# Editing a nanobody against peptidyl-prolyl cis-trans isomerase C

Target, peptidyl-prolyl cis-trans isomerase C: MARASARHILVKTREEAEKLKQRLEKGEDFAVLAKKYSLCPSKKQGGDLGEFGPGQMVKAFDDVVFKKALLTIHGPVKTRFGFHLIQTLYRS

Starting nanobody binder, numbered sequentially: QVQLVESGGGLVQAGGSLRLSCAASGRTSRIIAVGWFRQAPGKEREFVAAITMGLGNTYYADSVKGRFTISRDNAKNTVYLQMNSLKPEDTAVYYCAAAIYFAEYLDRPSDYQYWGQGTQVTVSS

The two are predicted to dock like this:
Amino acid sequence: MARASARHILVKTREEAEKLKQRLEKGEDFAVLAKKYSLCPSKKQGGDLGEFGPGQMVKAFDDVVFKKALLTIHGPVKTRFGFHLIQTLYRS
Amino acid sequence: QVQLVESGGGLVQAGGSLRLSCAASGRTSRIIAVGWFRQAPGKEREFVAAITMGLGNTYYADSVKGRFTISRDNAKNTVYLQMNSLKPEDTAVYYCAAAIYFAEYLDRPSDYQYWGQGTQVTVSS
């Protein structure tokens, strides 16, 4: 059964997400930015979401994690929780 | 693992109020939403209310809108359900539940991965 591990940064607006994405692409540390800016409690763990399987997240999130390049910063992805920047760390 | 403990249930007369608490412990950084469900004898668990941990968005079943309020205290890892204008129909075991996945919905029991053991609320007429 497929599994993936990912981390994310959750913010309120698309504009905030785009600014953070540019900083990540310039080499700022993902965990540091997550701890500083993320609205999700996972910020305390650098945005780590642990491991999960296909279909457990909403489709837009799931497609990033299971279909797009590992280690690249993807997003912003809109969900009912806000805007996500997602990095898939490992996929089996 | 996440553990959830409900408290604040009891016996109250119709028109009265109760405040339920849901205290979370363990890997609480995984929690992205907390929901309240209730189960009356002979019925399936039904959705009552939910709150997201990030933005704090709240959701309510139609039967409780205007009477119940869900809120959170992030410092204490605790979610509250303030229940006002209680009716005998509100009598049930109330469960809190925690979601760890960003799913499309928050109003189904299957959206939640961790559950408390429940607290009884009895509303007498």
């Amino acid at each position: 059964m497929a599994r993936a591990s990912a981390r994310h940064i959750l913010v309120k607006t698309r504009e905030e997400a785009e600014k953070l994405k540019q900083r990540l692409e310039k080499g700022e540390d993902f965990a540091v930015l997550a701890k500083k800016y993320s609205l999700c409690p996972s910020k305390k763990q650098g945005g780590d979401l642990g491991e999960f399987g296909p279909g457990q997240m909403v489709k837009a999130f799931d497609d990033v994690v299971f279909k797009k390049a590992l280690l690249t910063i993807h997003g912003p992805v809109k969900t009912r929780f806000g805007f996500h920047l997602i990095q898939t760390l490992y996929r089996s | 693992q996440v553990q959830l403990v409900e408290s604040g249930g009891g016996l109250v007369q119709a028109g009265g109020s109760l405040r339920l608490s849901c205290a979370a412990s363990g890997r609480t950084s995984r929690i992205i939403a907390v929901g309240w469900f209730r189960q009356a004898p002979g019925k399936e668990r039904e959705f009552v209310a939910a709150i997201t941990m990030g933005l704090g968005n709240t959701y309510y079943a139609d039967s409780v809108k205007g009477r119940f309020t869900i809120s959170r205290d992030n410092a204490k890892n605790t979610v509250y359900l303030q229940m006002n204008s209680l009716k005998p129909e509100d009598t049930a075991v109330y469960y809190c539940a925690a979601a760890i996945y960003f799913a499309e919905y928050l109003d189904r029991p299957s959206d939640y991965q961790y559950w408390g053991q429940g607290t009884q609320v009895t509303v007498s007429s």

However plausible they look, all structures and binding effects here are computed, not measured.

## Round 1

Problem: Could you tell me whether the binder edit A33P is predicted to lose or gain affinity relative to the starting design?

Solution: It loses a great deal of predicted affinity. Binder A33, in CDR1, has no steady target contact, yet the variant cannot be placed reliably. Proline may distort the backbone here. The starting design remains the incumbent, the best so far.

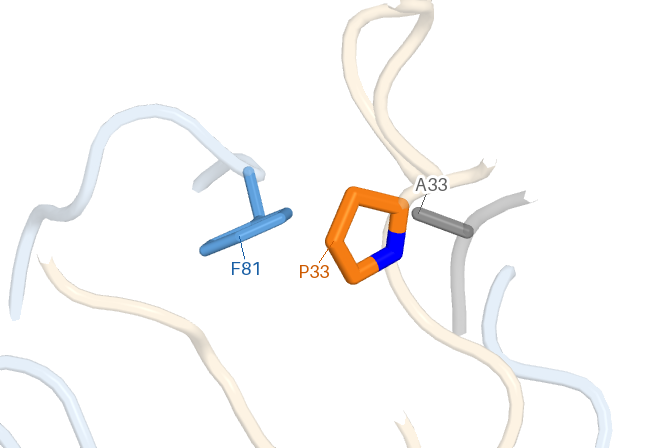
A33P near target F81, with the old side chain gray, the new one orange and the target blue. Here and below, any dashes link polar atoms that lie close in one sampled model; only those that persist from model to model count as bonds in the text.

## Round 2

Problem: Is it true, as my colleague thinks, that the F102L variant is predicted to bind more poorly than the incumbent?

Solution: Yes, predicted binding is far weaker. Binder F102, in CDR3, nestles among target H8, L49, M57, F61, F81 and H84, and shares a backbone hydrogen bond with target V58. With leucine, no dependable binding mode emerges. The smaller, nonaromatic side chain probably underfills this pocket.

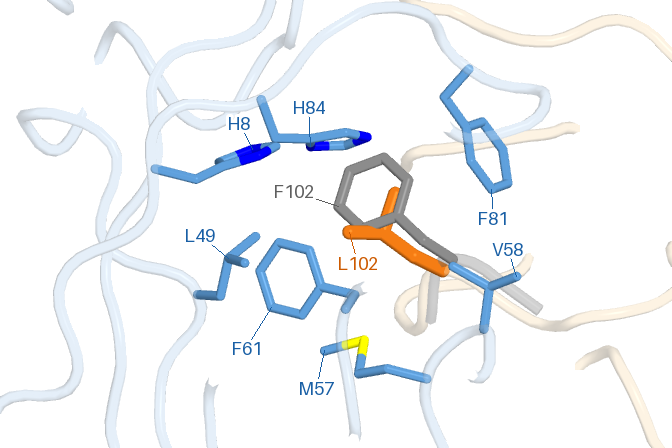
F102L among target H8, L49, M57, V58, F61, F81 and H84.

## Round 3

Problem: Is E104L a predicted gain-of-affinity edit?

Solution: No, it sharply reduces predicted affinity. Binder E104, in CDR3, rests against target V58 and hydrogen-bonds through its backbone to target R80. Leucine could in principle do both, so these contacts do not explain why the variant's placement becomes uncertain. The negative charge may matter near that arginine.

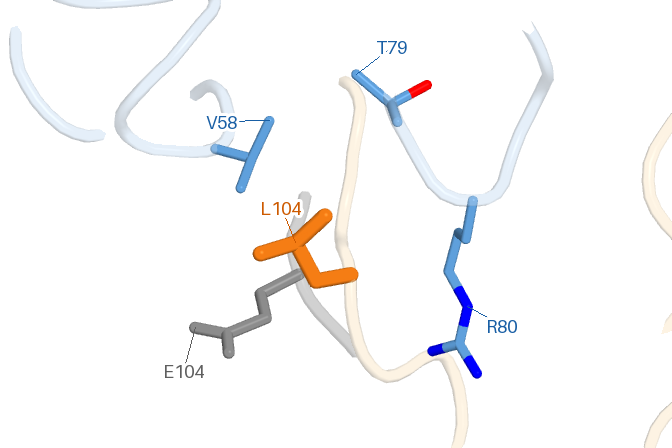
E104L laid onto the earlier design's pose, with target V58, T79 and R80.

## Round 4

Problem: How does predicted affinity change with T52D?

Solution: Predicted affinity rises, and T52D is carried forward. Both side chains at this CDR2 position lie against target F81, while binder L55 loses contact with target L39. Neither observation explains the gain, though aspartate may complement the positive charge of nearby target R80.

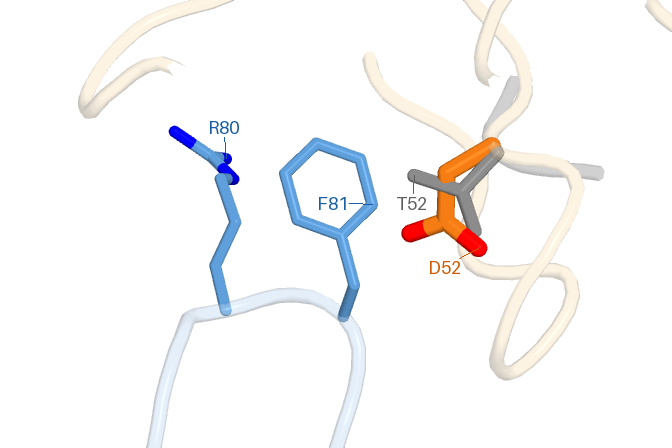
T52D beside target R80 and F81.

## Round 5

Problem: The claim is that I32P/L106Y is a better predicted binder than the incumbent. Agree or disagree?

Solution: Disagree; its predicted binding is much worse. Binder I32 in CDR1 and L106 in CDR3 both touch target F81 beforehand, and the variant has no trustworthy pose. Either edit could disturb the packing around that ring.

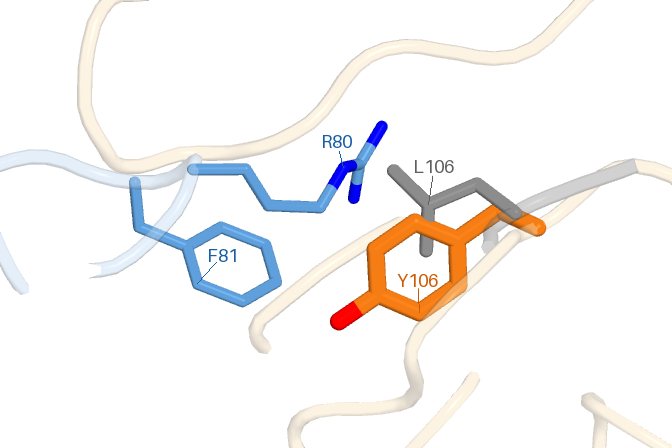
L106Y beside target R80 and F81.

## Round 6

Problem: Would you tell me whether T28S/Y59S loses or gains predicted affinity?

Solution: Neither; predicted affinity is about the same, and the incumbent stays. Binder position 28 in CDR1 gives up a glancing contact with target P41, and position 59 in CDR2 leaves target R80. Meanwhile, binder S29 gains a hydrogen bond to target Q45 and binder L106 meets target R80, perhaps compensating.

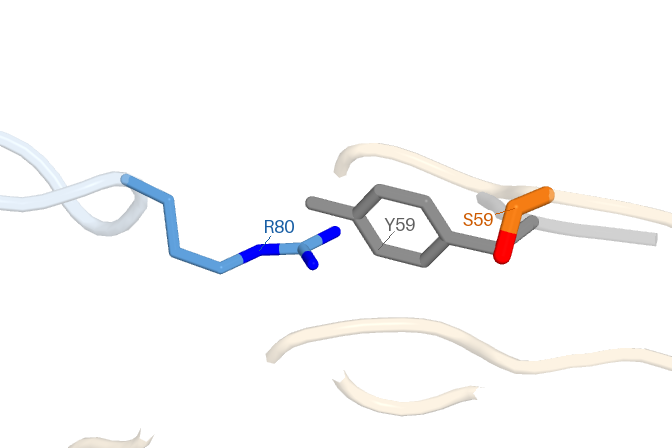
Y59S beside target R80.

## Round 7

Problem: My colleague expects I32P alone to bind more poorly than the incumbent. Do the predictions agree?

Solution: Yes, modelled binding is far poorer. Proline in CDR1 keeps isoleucine's contact with target F81, but binder F102 loses touch with target F61. A stiffer CDR1 may shift how CDR3 sits in the pocket.

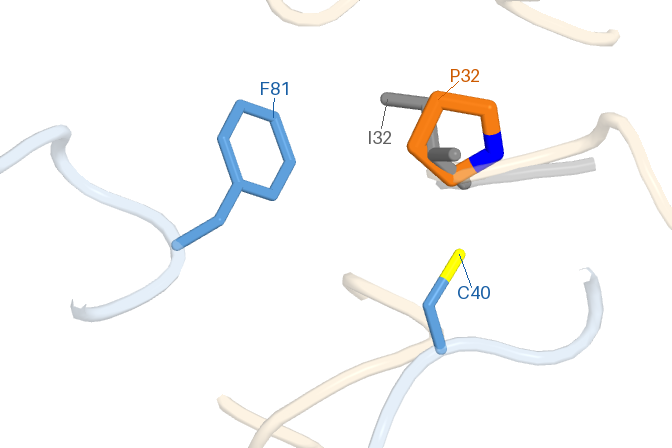
I32P beside target C40 and F81.

## Round 8

Problem: Does L55W/E104R bring a gain in predicted affinity?

Solution: No, predicted affinity drops steeply. In the incumbent, CDR2 residue L55 lies against target K12, F81 and G82, and the backbone of binder E104 bonds to target R80. The variant cannot be positioned with confidence. Tryptophan may be too bulky, or arginine may repel target R80; the pair leaves this unresolved.

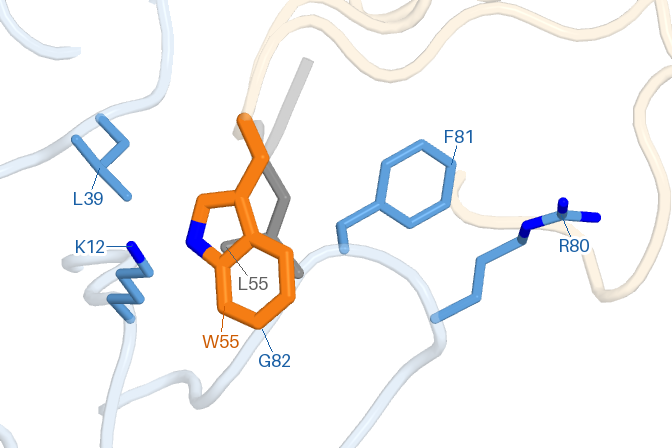
L55W among target K12, L39, R80, F81 and G82.

## Round 9

Problem: What change in predicted affinity results from R30N/Y101L?

Solution: Predicted affinity falls a long way. Binder R30 in CDR1 only grazes target L49 and E51, whereas Y101 in CDR3 contacts target F52, Q56 and M57, with a hydrogen bond to Q56. No reliable complex is found for the variant. Losing the tyrosine is a plausible cause, but neither edit is isolated.

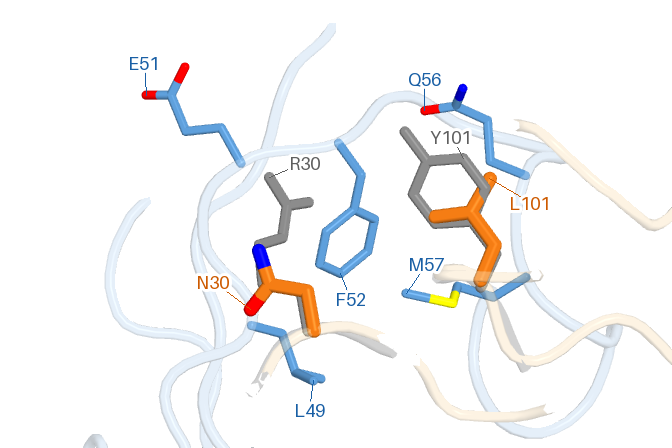
R30N/Y101L with target L49, E51, F52, Q56 and M57.

## Round 10

Problem: Suppose someone claims that I32P/A99E beats the incumbent in predicted binding. Do you agree?

Solution: Agree; it is predicted to bind better, and both edits join T52D. Binder P32 retains the contact with target F81, and E99 in CDR3 brushes that ring, where alanine had no steady contact.

Binder R30 gains a hydrogen bond to the backbone of target L49, binder A33 reaches target F81, and binder L55 trades target F81 for L39. Binder Y101 leaves target F52, and binder F102 loses its backbone bond to target V58. Since I32P alone does badly on the same incumbent, A99E makes the difference, possibly by resettling the loops. Its effect without the proline is untested.

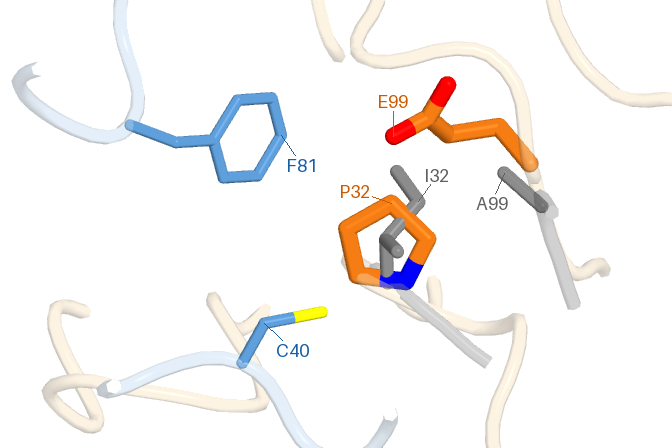
I32P/A99E beside target C40 and F81.

## Round 11

Problem: Could you say whether F102M loses or gains predicted affinity against the incumbent?

Solution: It loses heavily in predicted affinity. Binder F102 now sits among target H8, C40, L49, M57, F61, F81 and H84, and methionine leaves the binding mode uncertain. As with leucine, hydrophobicity alone seems insufficient, suggesting that the pocket prefers a flat, rigid ring.

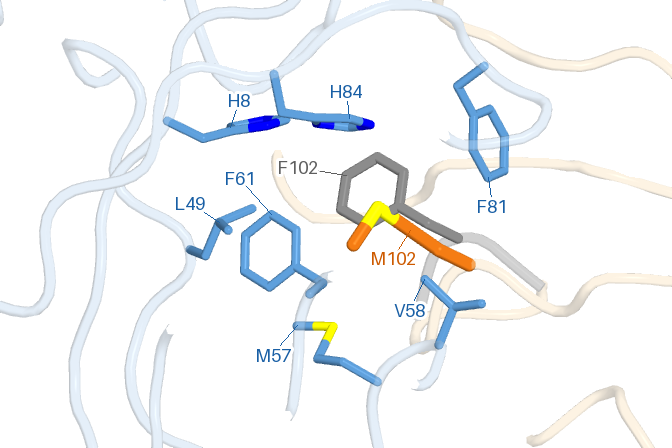
F102M among target H8, L49, M57, V58, F61, F81 and H84.

## Round 12

Problem: Does Y59F weaken predicted binding, as my colleague suspects?

Solution: No, predicted binding is comparable, and the incumbent stays. Removing the hydroxyl from binder Y59 removes its hydrogen bond to target R80, and phenylalanine finds no lasting contact. That bond appears to add little, perhaps because water can replace it.

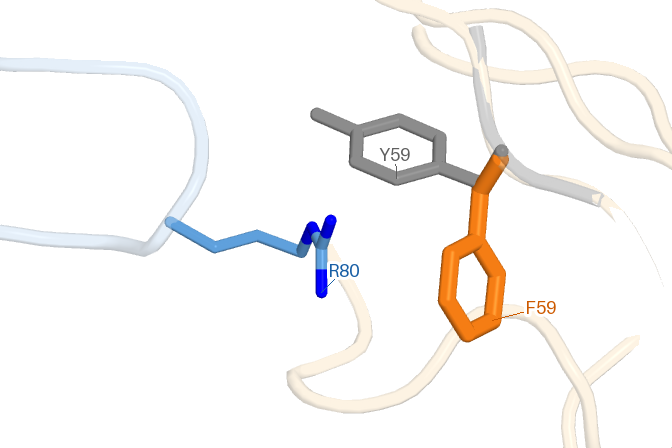
Y59F beside target R80.

## Round 13

Problem: Is L106Q expected to be a gain-of-affinity edit?

Solution: No, predicted affinity is essentially unchanged, and the edit is not kept. Binder L106 leans on target R80, which glutamine only skims. That arginine gains a salt bridge with binder D52 and switches its hydrogen bond from the backbone of binder E104 to that of A103. These changes may offset the lost packing.

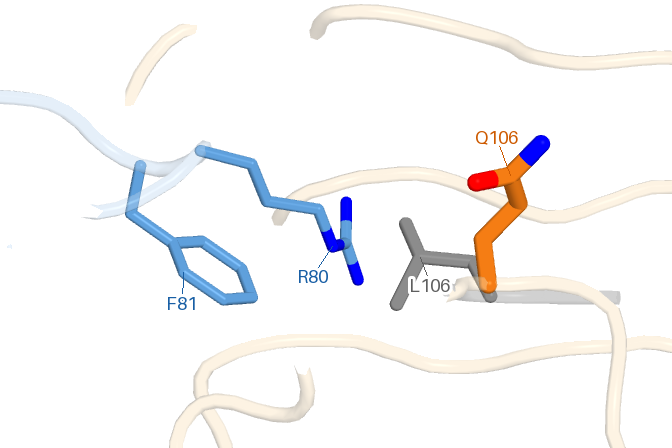
L106Q beside target R80 and F81.

## Round 14

Problem: How would you describe the change in predicted affinity from I31P?

Solution: Predicted affinity falls sharply. Either residue at this CDR1 position only grazes target P41. However, two hydrogen bonds to the target backbone vanish, from binder S29 to target S42 and from binder R30 to target L49, although R30 gains contact with target P41. Proline probably bends the loop out of alignment.

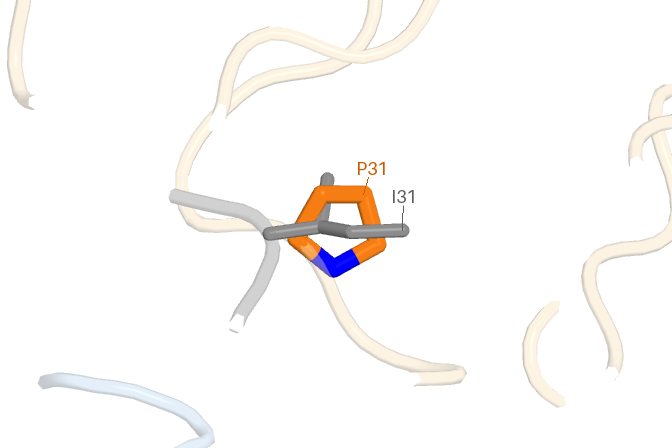
I31P, with no target residue close enough to be drawn.

## Round 15

Problem: The R30I variant is said to be a better predicted binder than the incumbent. Agree or disagree?

Solution: Agree; modelled binding improves, and R30I is carried forward. Isoleucine in CDR1 still presses against target L49, though arginine's hydrogen bond to that residue's backbone is gone. A compact, nonpolar side chain may suit the leucine better than a long, charged one.

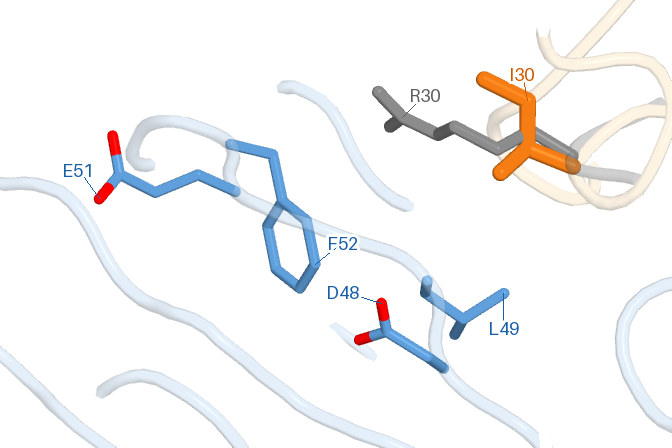
R30I with target D48, L49, E51 and F52.

## Round 16

Problem: May I ask whether L106Y/Q113N loses or gains predicted affinity?

Solution: Neither gain nor loss is predicted, so the incumbent stays. In CDR3, Y106 touches target R80 more lightly than leucine does, and position 113 has no steady contact either way. As with L106Q, target R80 gains a salt bridge to binder D52 and swaps the backbone of binder E104 for that of A103, which may compensate. Binder L55 also leaves target K12.

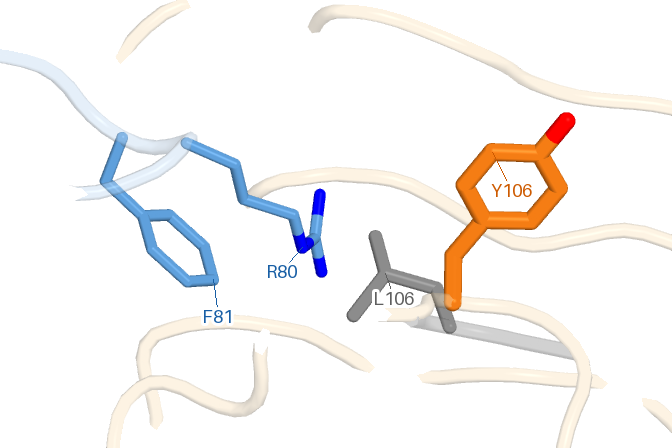
L106Y beside target R80 and F81.

## Round 17

Problem: My colleague thinks Y101F makes predicted binding poorer. What is your opinion?

Solution: Predicted binding is comparable, and the edit is not adopted. Binder F101 loses tyrosine's hydrogen bond to target Q56 but keeps the packing against target Q56 and M57 and the backbone bond with target V58. The hydroxyl seems dispensable.

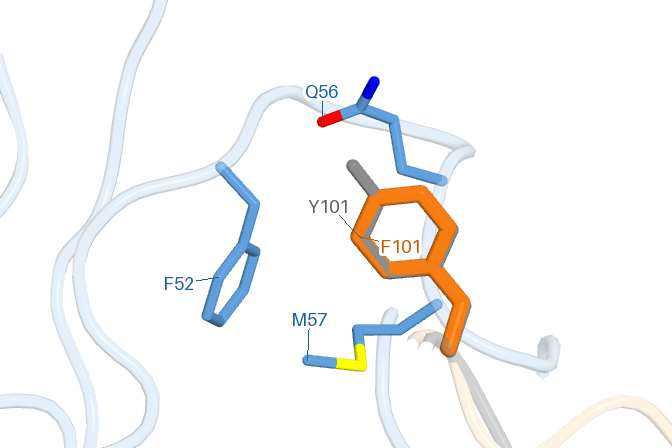
Y101F with target F52, Q56 and M57.

## Round 18

Problem: Does E99T count as a predicted gain-of-affinity edit?

Solution: No, it greatly reduces predicted affinity. Binder E99's faint contact with target F81 disappears, as does the packing of binder I30 and A33 against target L49 and F81, respectively. The backbone bond with target V58 moves from binder Y101 to F102, while binder L55 regains target F81 and binder E104 regains target V58. Glutamate may therefore act indirectly, by organizing the loops.

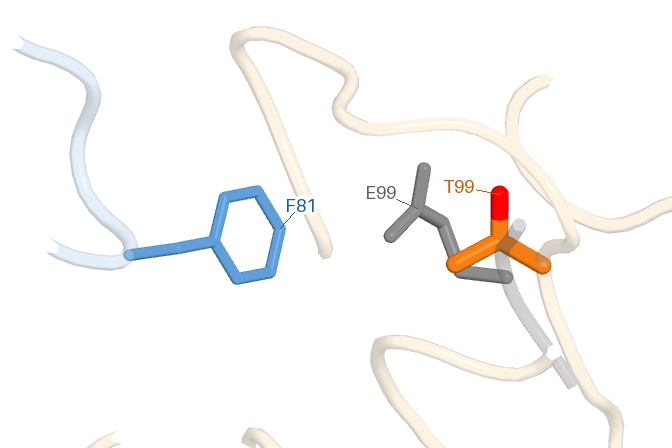
E99T near target F81.

## Round 19

Problem: What happens to predicted affinity with E99Q?

Solution: Predicted affinity plunges. Binder E99 scarcely reaches target F81, yet the glutamine variant has no convincing pose. Glutamine is similar in size but neutral, so this result, alongside those for alanine and threonine, suggests that the negative charge matters. The contacts reveal no charged partner.

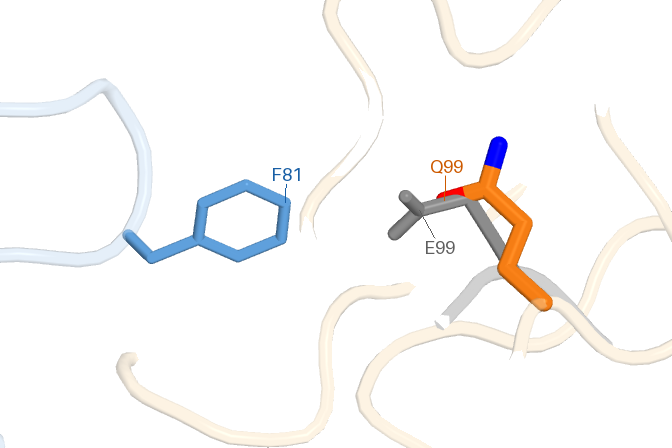
E99Q near target F81.

## What this target wants from a binder

The overall best design, from round 15, carries R30I/I32P/T52D/A99E. It is predicted to bind far better than the start, with a confidently modelled interface.

Final design: QVQLVESGGGLVQAGGSLRLSCAASGRTSIIPAVGWFRQAPGKEREFVAAIDMGLGNTYYADSVKGRFTISRDNAKNTVYLQMNSLKPEDTAVYYCAAEIYFAEYLDRPSDYQYWGQGTQVTVSS

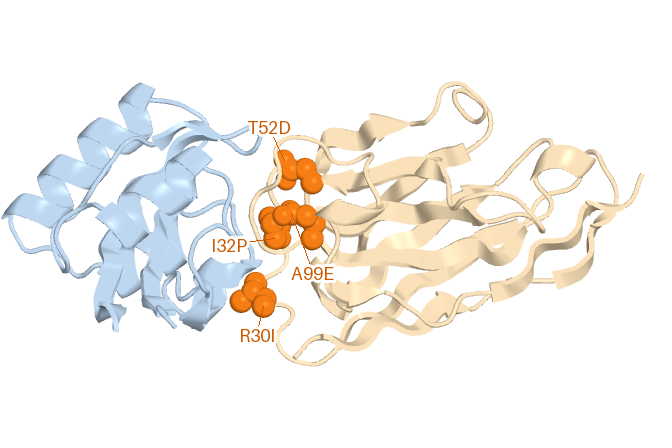
The final complex, with the target pale blue, the binder pale orange and side chains that differ from the start as orange spheres.

The predictions favor phenylalanine at binder position 102, filling the pocket lined by target H8, C40, L49, M57, F61, F81 and H84. Beside it, tyrosine or phenylalanine at 101 covers target Q56 and M57. They also favor isoleucine at binder 30 against target L49 and, around target F81, aspartate at binder 52 and proline at 32 paired with glutamate at 99.

Binder S29 and E104 add backbone hydrogen bonds to target S42 and R80, respectively. Nonpolar binder M53 covers target P41, and binder L55 covers target K12 and L39. Binder positions 59 and 106, beside target R80, are more tolerant.

The predictions argue against leucine or methionine at binder 102, leucine at 104, proline at 31 or 33, and proline at 32 without glutamate at 99. Even residues that hardly meet the target deserve care, since they may shape the loops that do.